The target is a ubiquitin-like domain-containing protein from an unclassified Paenibacillus.

Target sequence: MQSAIITFIINSGQTETVQDLEISLGITLKQLLVLLQTAYLLPEQHQFKCEFSATGEEWNSLEDGEMLSNVIFGDGSLIRIILI

Starting antibody Fv, numbered sequentially along each chain: VH: QVQLVQSGGEVKKPGASVKVSCKASGYTLTDYALSWVRQAPGQGLEWMGWIKPKFGETNYEQKFQGRVTMTTDTSTGTAYMELRSLTSDDTAVYYCARIPGRSGRRLTLGYLDVWGQGTTVTVSS VL: DIQLTQSPDSLAVSLGERATINCKSSQSLYHPDIYRILLAWYQQKPGQPPKLLIYWASKRASGVPDRFSGSGSGTDFTLTISSLQAEDVAVYYCQQDYGKQITFGGGTKVDIK

The two are predicted to dock like this:
């Protein structure tokens, strides 16, 4: 299925990490978050607030059920994950 | 080059505790999770737990819950595993091993790529 | 928890002959979001730490000779040494990290006959 390189901005309040990852767009945000936890890139015991931006300038909420292919159409989109 | 260098062997009495160190070099400790695995003489590999150093989050195998504490010191790039209330059944070689979650832009799951040399802990009366 | 069962416990194989080691998982190790089977194989020689041989069921780690190959479905896996060499005398372990707990198979000791 279609993949894209997505820039992830992971914010824990104290630190921020930025990582580019190639991700299948045929998954939901919830599936993506579980995948990142399984890859040891997110903690297991947090809730997440997620936002999407095509350019890094304007940010919109992403909900758990959103298919990535609905909002991401190519490389260079950003997802911000805030640990709460 | 990526290395995990562990502390030296220890001899302990029953009821004591042991704290094994694992120093990471060639990579940043907080970039990857770390697993602790032990091996009793003549036996197979037994997973003890992992730590996600970036988040300070741990997951211990049920058998060790309550007796083990895994920590990191990010300023020195060193991980620690402390096992308390030792018995002779805890005589083993203890390994730390790195769990990569990504390589470049690709997710990598499901394996331990770099292992420490092992630390022998002997528990005897 | 995901159980891994290795067979046989030990085998003896003549130099240059094929060695076959099996690992069975209590449930599928296929991850549908990355299209990978999350099973690994390790070699451990006496007095040494385990060394990664195969990951994702069939991918050889860097520096591993191509006489080592892995194969398998979602629950049944095989490590094959196509032409056994003297330096291949070791114990071999399968391992999974699909579930919440990492588990290893019981090990298979390979000796020269």

All structures and changes in binding described here are computed predictions, unconfirmed by measurement.

Q: Does predicted binding rise after heavy G101F + heavy L107Y?

A: No, it falls steeply. In CDR-H3, heavy G101 only grazes target A39 and L41, while heavy L107 rests against target L21 and L35. With aromatic rings at both positions, the antibody has no reliable pose. Crowding is a plausible cause, though neither replacement can be singled out. The starting design remains the template, the best design so far, on which the next step builds.

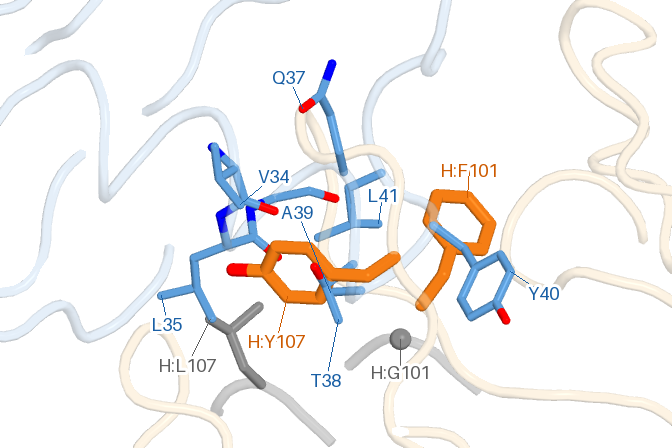
Heavy G101F + heavy L107Y laid onto the template's pose near target L35, A39 and L41, with old side chains gray, new ones orange and target residues blue. In every panel, a dashed line is a polar contact in that particular model; the description keeps to bonds found in a majority of the models.

Q: Is the modelled effect of heavy A33L + heavy G101Y on affinity enhancing, neutral or detrimental?

A: Strongly detrimental. Heavy A33, in CDR-H1, lies against target Y40, and heavy G101 sits by the flanking target A39 and L41. Enlarging both leaves no dependable model of the complex, which suggests that at least one of these sites is short of room. Neither replacement is kept.

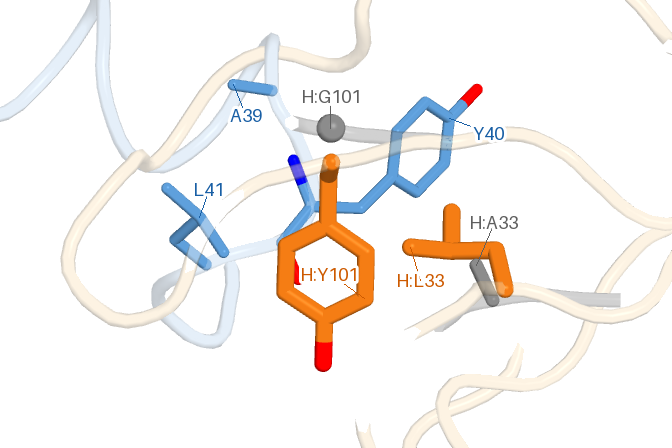
Heavy A33L + heavy G101Y superimposed on the template's pose beside target A39, Y40 and L41.

Q: Does heavy L107S bring about stronger predicted binding than the template's?

A: No, it weakens greatly. The leucine covers target L21 and L35, whereas the serine variant cannot be placed with confidence. A small polar side chain probably cannot stand in for leucine on this greasy patch. Heavy L107 stays.

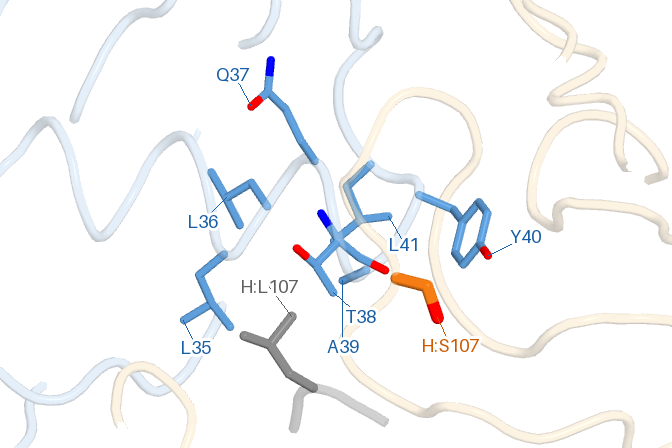
Heavy L107S laid onto the template's pose, with the target stretch from L35 to L41.

Q: Is heavy R102I tolerated without loss of computed affinity?

A: No, affinity is predicted to drop. This CDR-H3 arginine leans on target L21. Isoleucine keeps that contact and adds target Q19 and L41, and the backbone of heavy G104 gains a hydrogen bond to target Q19. Elsewhere, light D97 stops packing against target Y40. That loss may matter, but the contacts do not clearly explain the result. The template is unchanged.

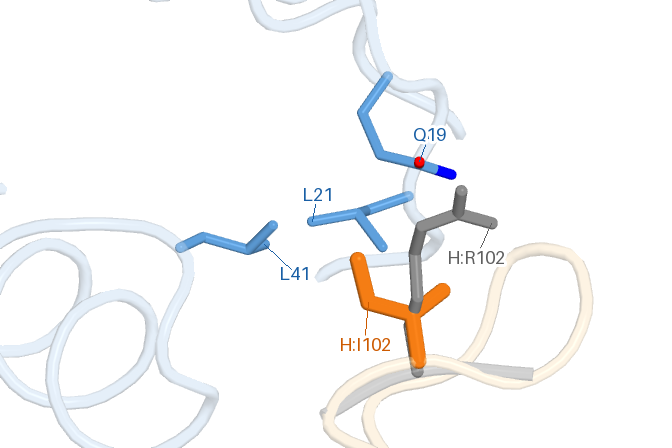
Heavy R102I with target Q19, L21 and L41.

Q: Can you tell me whether heavy R105K + light Y35L improves or worsens modelled binding?

A: It improves it. Like the arginine, heavy K105 in CDR-H3 lies against target I5 and D20 and makes a backbone-to-backbone hydrogen bond with target E22. It also forms a salt bridge with D20. In CDR-L1, light Y35 only brushes target S24, and the leucine has no lasting target contact. Either the new charge pair or removal of the bulky ring could be responsible. Both replacements enter the template.

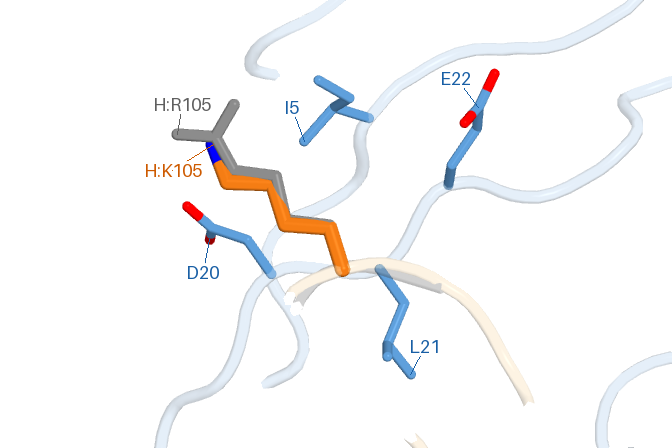
Heavy R105K with target I5, D20, L21 and E22.

Q: Is binding expected to rise after heavy W50M + light D33F?

A: No, it is expected to fall sharply. Heavy W50, in CDR-H2, spans target Y40 and E44, but methionine reaches only Y40. Light D33 in CDR-L1 skims target I27 and Q31, and phenylalanine settles against Q31. Although heavy R102 gains target Q19, heavy F55 loses target L83, and hydrogen bonds vanish from heavy K52 to the target L42 backbone and from light D97 to target Y40. The pair seems to loosen the fit around Y40 and is discarded.

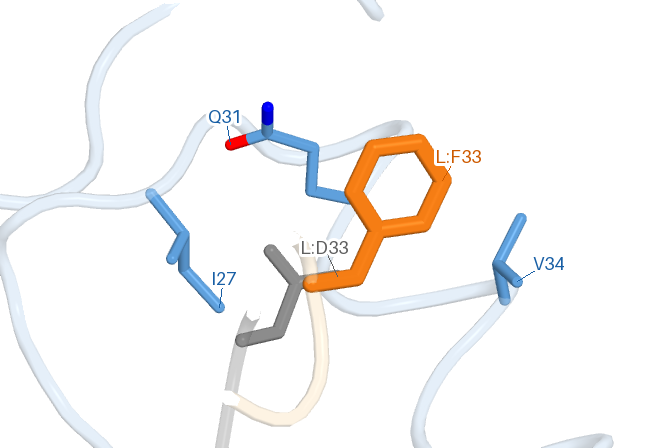
Light D33F with target I27, Q31 and V34.

Q: How would you classify the predicted effect of heavy K52I on affinity: enhancing, neutral or detrimental?

A: Enhancing. This CDR-H2 lysine hydrogen-bonds to the backbone of target Q37 and L42, forms a salt bridge with target E44 and touches target Y40. Isoleucine keeps only the Y40 contact. However, light K100 now bonds to the Q37 backbone and meets Y40, and heavy F55 reaches target I10. Heavy W50 loses E44, and heavy K105 loses its salt bridge to target D20. A hydrophobic side chain may suit the Y40 ring better than a charge that is costly to bury, especially when another lysine takes over some polar duties. Heavy I52 joins the template.

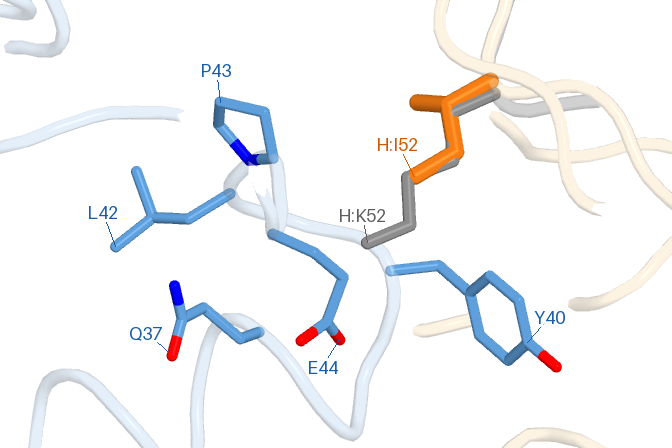
Heavy K52I with target Q37, Y40, L42 and E44.

Q: Does heavy G101A give stronger computed binding than the template?

A: No, it gives weaker binding in the model. Glycine hardly meets target A39 and L41, while alanine presses on L41, and heavy K105 regains its salt bridge with target D20. These gains do not explain the decline. Since the pairs containing phenylalanine or tyrosine here also fare badly, the loop may need glycine's small size or backbone freedom. The glycine is retained.

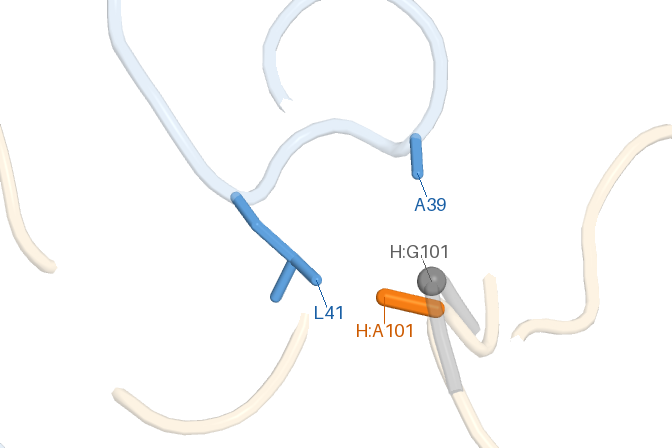
Heavy G101A with target A39 and L41.

Q: Is heavy F55S + light K100Y tolerated without loss of predicted affinity?

A: No, much of it is lost. Heavy F55, in CDR-H2, sits in a hydrophobic cluster of target I10, L41, L42, P43 and L83. Light K100, in CDR-L3, bonds to the target Q37 backbone, touches target T38 and Y40, and pairs with target E44. Removing both the ring and the charge leaves no trustworthy pose, and either loss could account for that. The template stands.

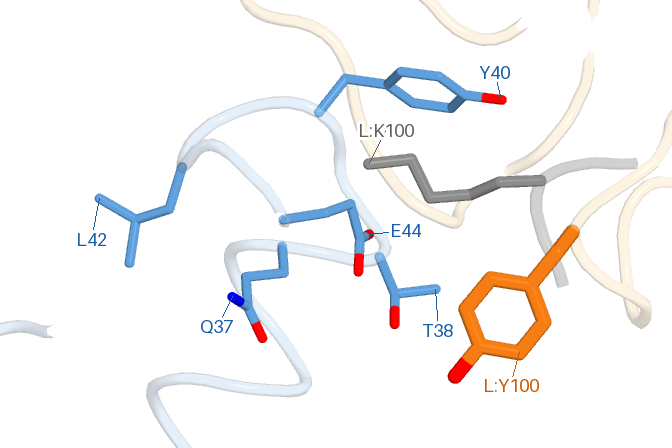
Light K100Y laid onto the template's pose near target Q37, T38, Y40 and E44.

Q: Does heavy L107T + light K100R improve or worsen modelled binding?

A: It worsens it. Heavy T107 holds target L21 but lets go of target L35. Light R100 keeps the lysine's interactions and adds others, including a hydrogen bond to the target L42 backbone, while light D33 engages target Q31. Given the earlier serine result, reduced hydrophobic cover at heavy 107 is a likely cause, though the arginine is not tested alone. Neither is carried forward.

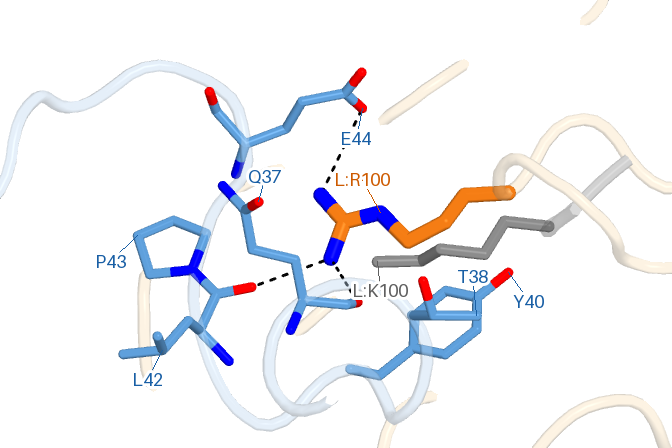
Light K100R with target Q37, T38, Y40, L42 and E44.

Q: Does computed binding rise after heavy K105R?

A: No, it stays about flat. The restored arginine meets target I5 and D20 and preserves the backbone bond to target E22, just as lysine does. Either long, basic residue appears to serve, which hints that light Y35L supplies the earlier gain from their joint step. The template keeps the lysine.

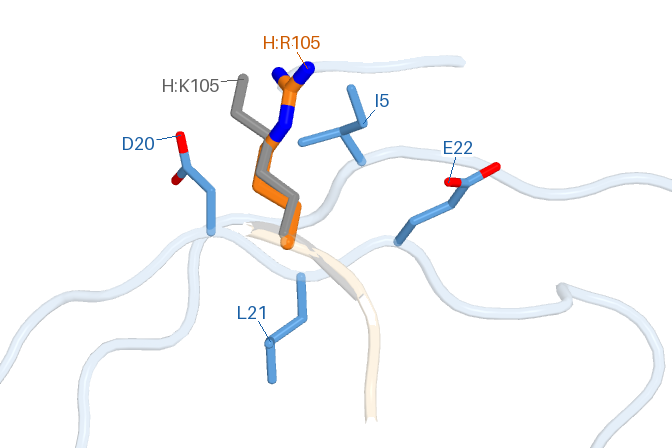
Heavy K105R with target I5, D20, L21 and E22.

Q: Is heavy I99P predicted to be enhancing, neutral or detrimental for affinity?

A: Detrimental. Both residues touch target Y40 from CDR-H3, but with proline, light D97 and light K100 no longer pack against that ring, and K100 loses its bond to the target Q37 backbone. New contacts with target E44, L36 and Q31 evidently do not compensate. Proline may reshape the base of the loop and shift the neighboring light chain. Heavy I99 stays.

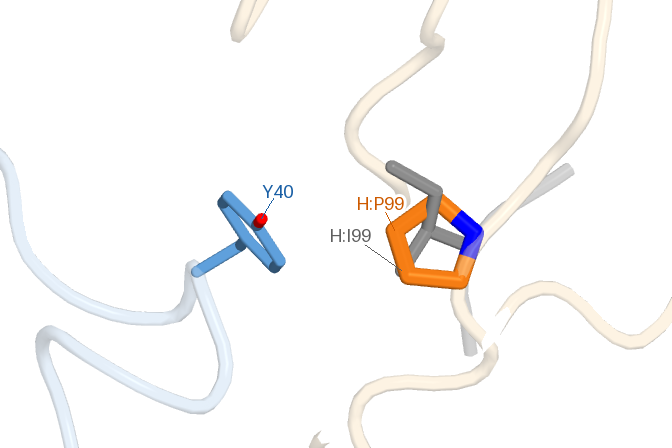
Heavy I99P with target Y40.

Q: Does heavy K105R + light L35P bring about stronger modelled binding than the template's?

A: Yes, stronger binding is predicted. Heavy R105 retains the lysine's contacts and adds target L21. Light L35 has no stable partner on the target, whereas proline rests on target L35, a helix residue that heavy L107 and light I34 now release. Light D33 also gains a hydrogen bond to target Q31 and packing against Q31 and V34. Because heavy K105R alone is neutral, the proline probably makes the difference, perhaps by setting CDR-L1 against the helix. Both replacements pass into the template.

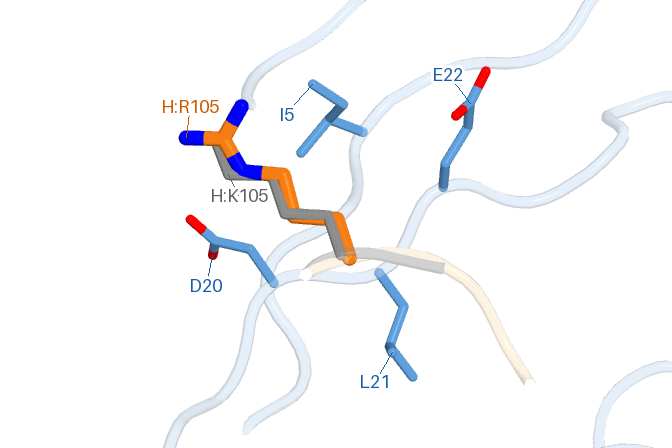
Heavy K105R beside target I5, D20, L21 and E22.

Q: Is heavy I99N + heavy R105S tolerated without loss of expected affinity?

A: No, it declines. Heavy N99 still touches target Y40, but light D97 and light K100 lose their packing there, and K100 its bond to target Q37, as happens with proline at heavy 99. Heavy S105 keeps target L21 and the backbone bond to target E22 but no longer reaches target I5 or D20. Both replacements may contribute, and neither is adopted.

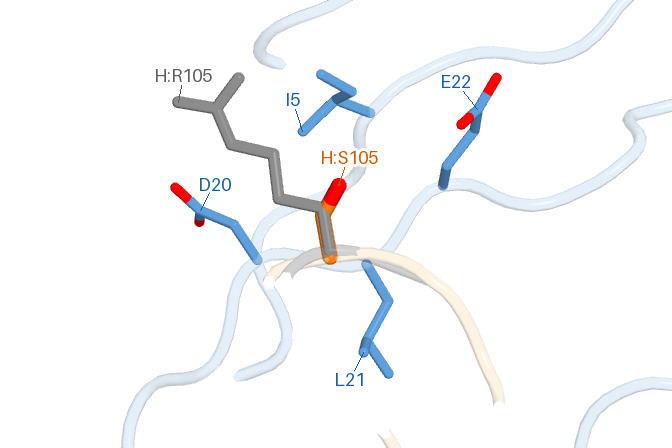
Heavy R105S with target I5, D20, L21 and E22.

Q: Can you tell me whether heavy F55M + light D97R improves or worsens predicted binding?

A: It worsens it greatly. Heavy M55 retains target L42 and P43 but gives up target I10, L41 and L83. In CDR-L3, light R97 keeps the aspartate's hydrogen bond and packing with target Y40, adding target T38 and a salt bridge to target E44. Meanwhile light K100 loses its Q37 bond and Y40 contact, and light P35 leaves target L35. A poorly filled hydrophobic site and competition between nearby positive charges are both plausible causes. The template is unchanged.

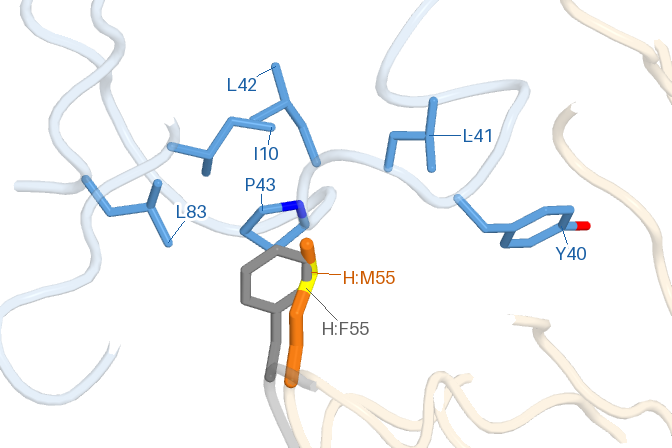
Heavy F55M with target I10, L41, L42, P43 and L83.

Q: Does modelled binding rise after heavy F55Y + heavy R102K?

A: No, it stays roughly level. Heavy Y55 keeps target L42, P43 and L83, exchanging packing on target I10 and L41 for a hydrogen bond to the L41 backbone. Heavy K102 stays on target L21 and touches target Q19 without the arginine's hydrogen bond. These conservative replacements may each be neutral or may offset one another. Neither is kept.

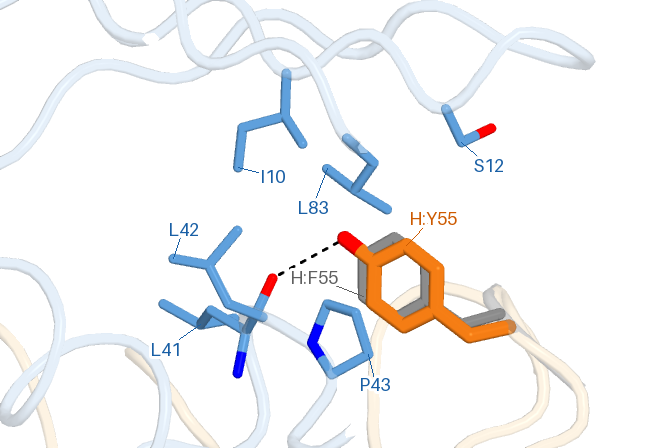
Heavy F55Y with target I10, L41, L42, P43 and L83.

Q: Which design comes out best overall?

A: The one carrying heavy K52I + light Y35P relative to the start, with heavy 105 back at arginine. It is predicted to bind far better than the starting antibody, and its interface is modelled with confidence.

Final sequence: VH: QVQLVQSGGEVKKPGASVKVSCKASGYTLTDYALSWVRQAPGQGLEWMGWIIPKFGETNYEQKFQGRVTMTTDTSTGTAYMELRSLTSDDTAVYYCARIPGRSGRRLTLGYLDVWGQGTTVTVSS VL: DIQLTQSPDSLAVSLGERATINCKSSQSLYHPDIPRILLAWYQQKPGQPPKLLIYWASKRASGVPDRFSGSGSGTDFTLTISSLQAEDVAVYYCQQDYGKQITFGGGTKVDIK

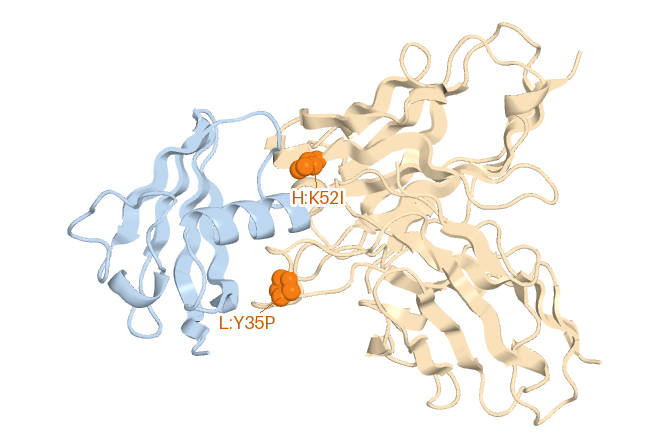
The whole final complex, with the target pale blue, the binder pale orange and side chains that differ from the start as orange spheres.

Q: What does this target want from a binder?

A: The predictions favor a snug, mostly hydrophobic enclosure for target Y40, built from heavy A33, W50, I52 and I99. Polar partners complete it: light D97 hydrogen-bonds to Y40, and light K100 engages the target Q37 backbone and E44. Alongside, they favor an aromatic ring at heavy 55 for the patch around target L42, P43 and L83, and leucine at heavy 107 against target L21. Arginine does better than isoleucine at heavy 102, arginine or lysine suits heavy 105 beside target D20, and proline at light 35 suits the target helix.

The models argue against any side chain at heavy 101, small polar residues at heavy 107, and replacements that pull light D97 or K100 away from target Y40. Extra contacts alone are a poor guide, since predicted binding can fall as they appear and rise when a salt bridge is given up.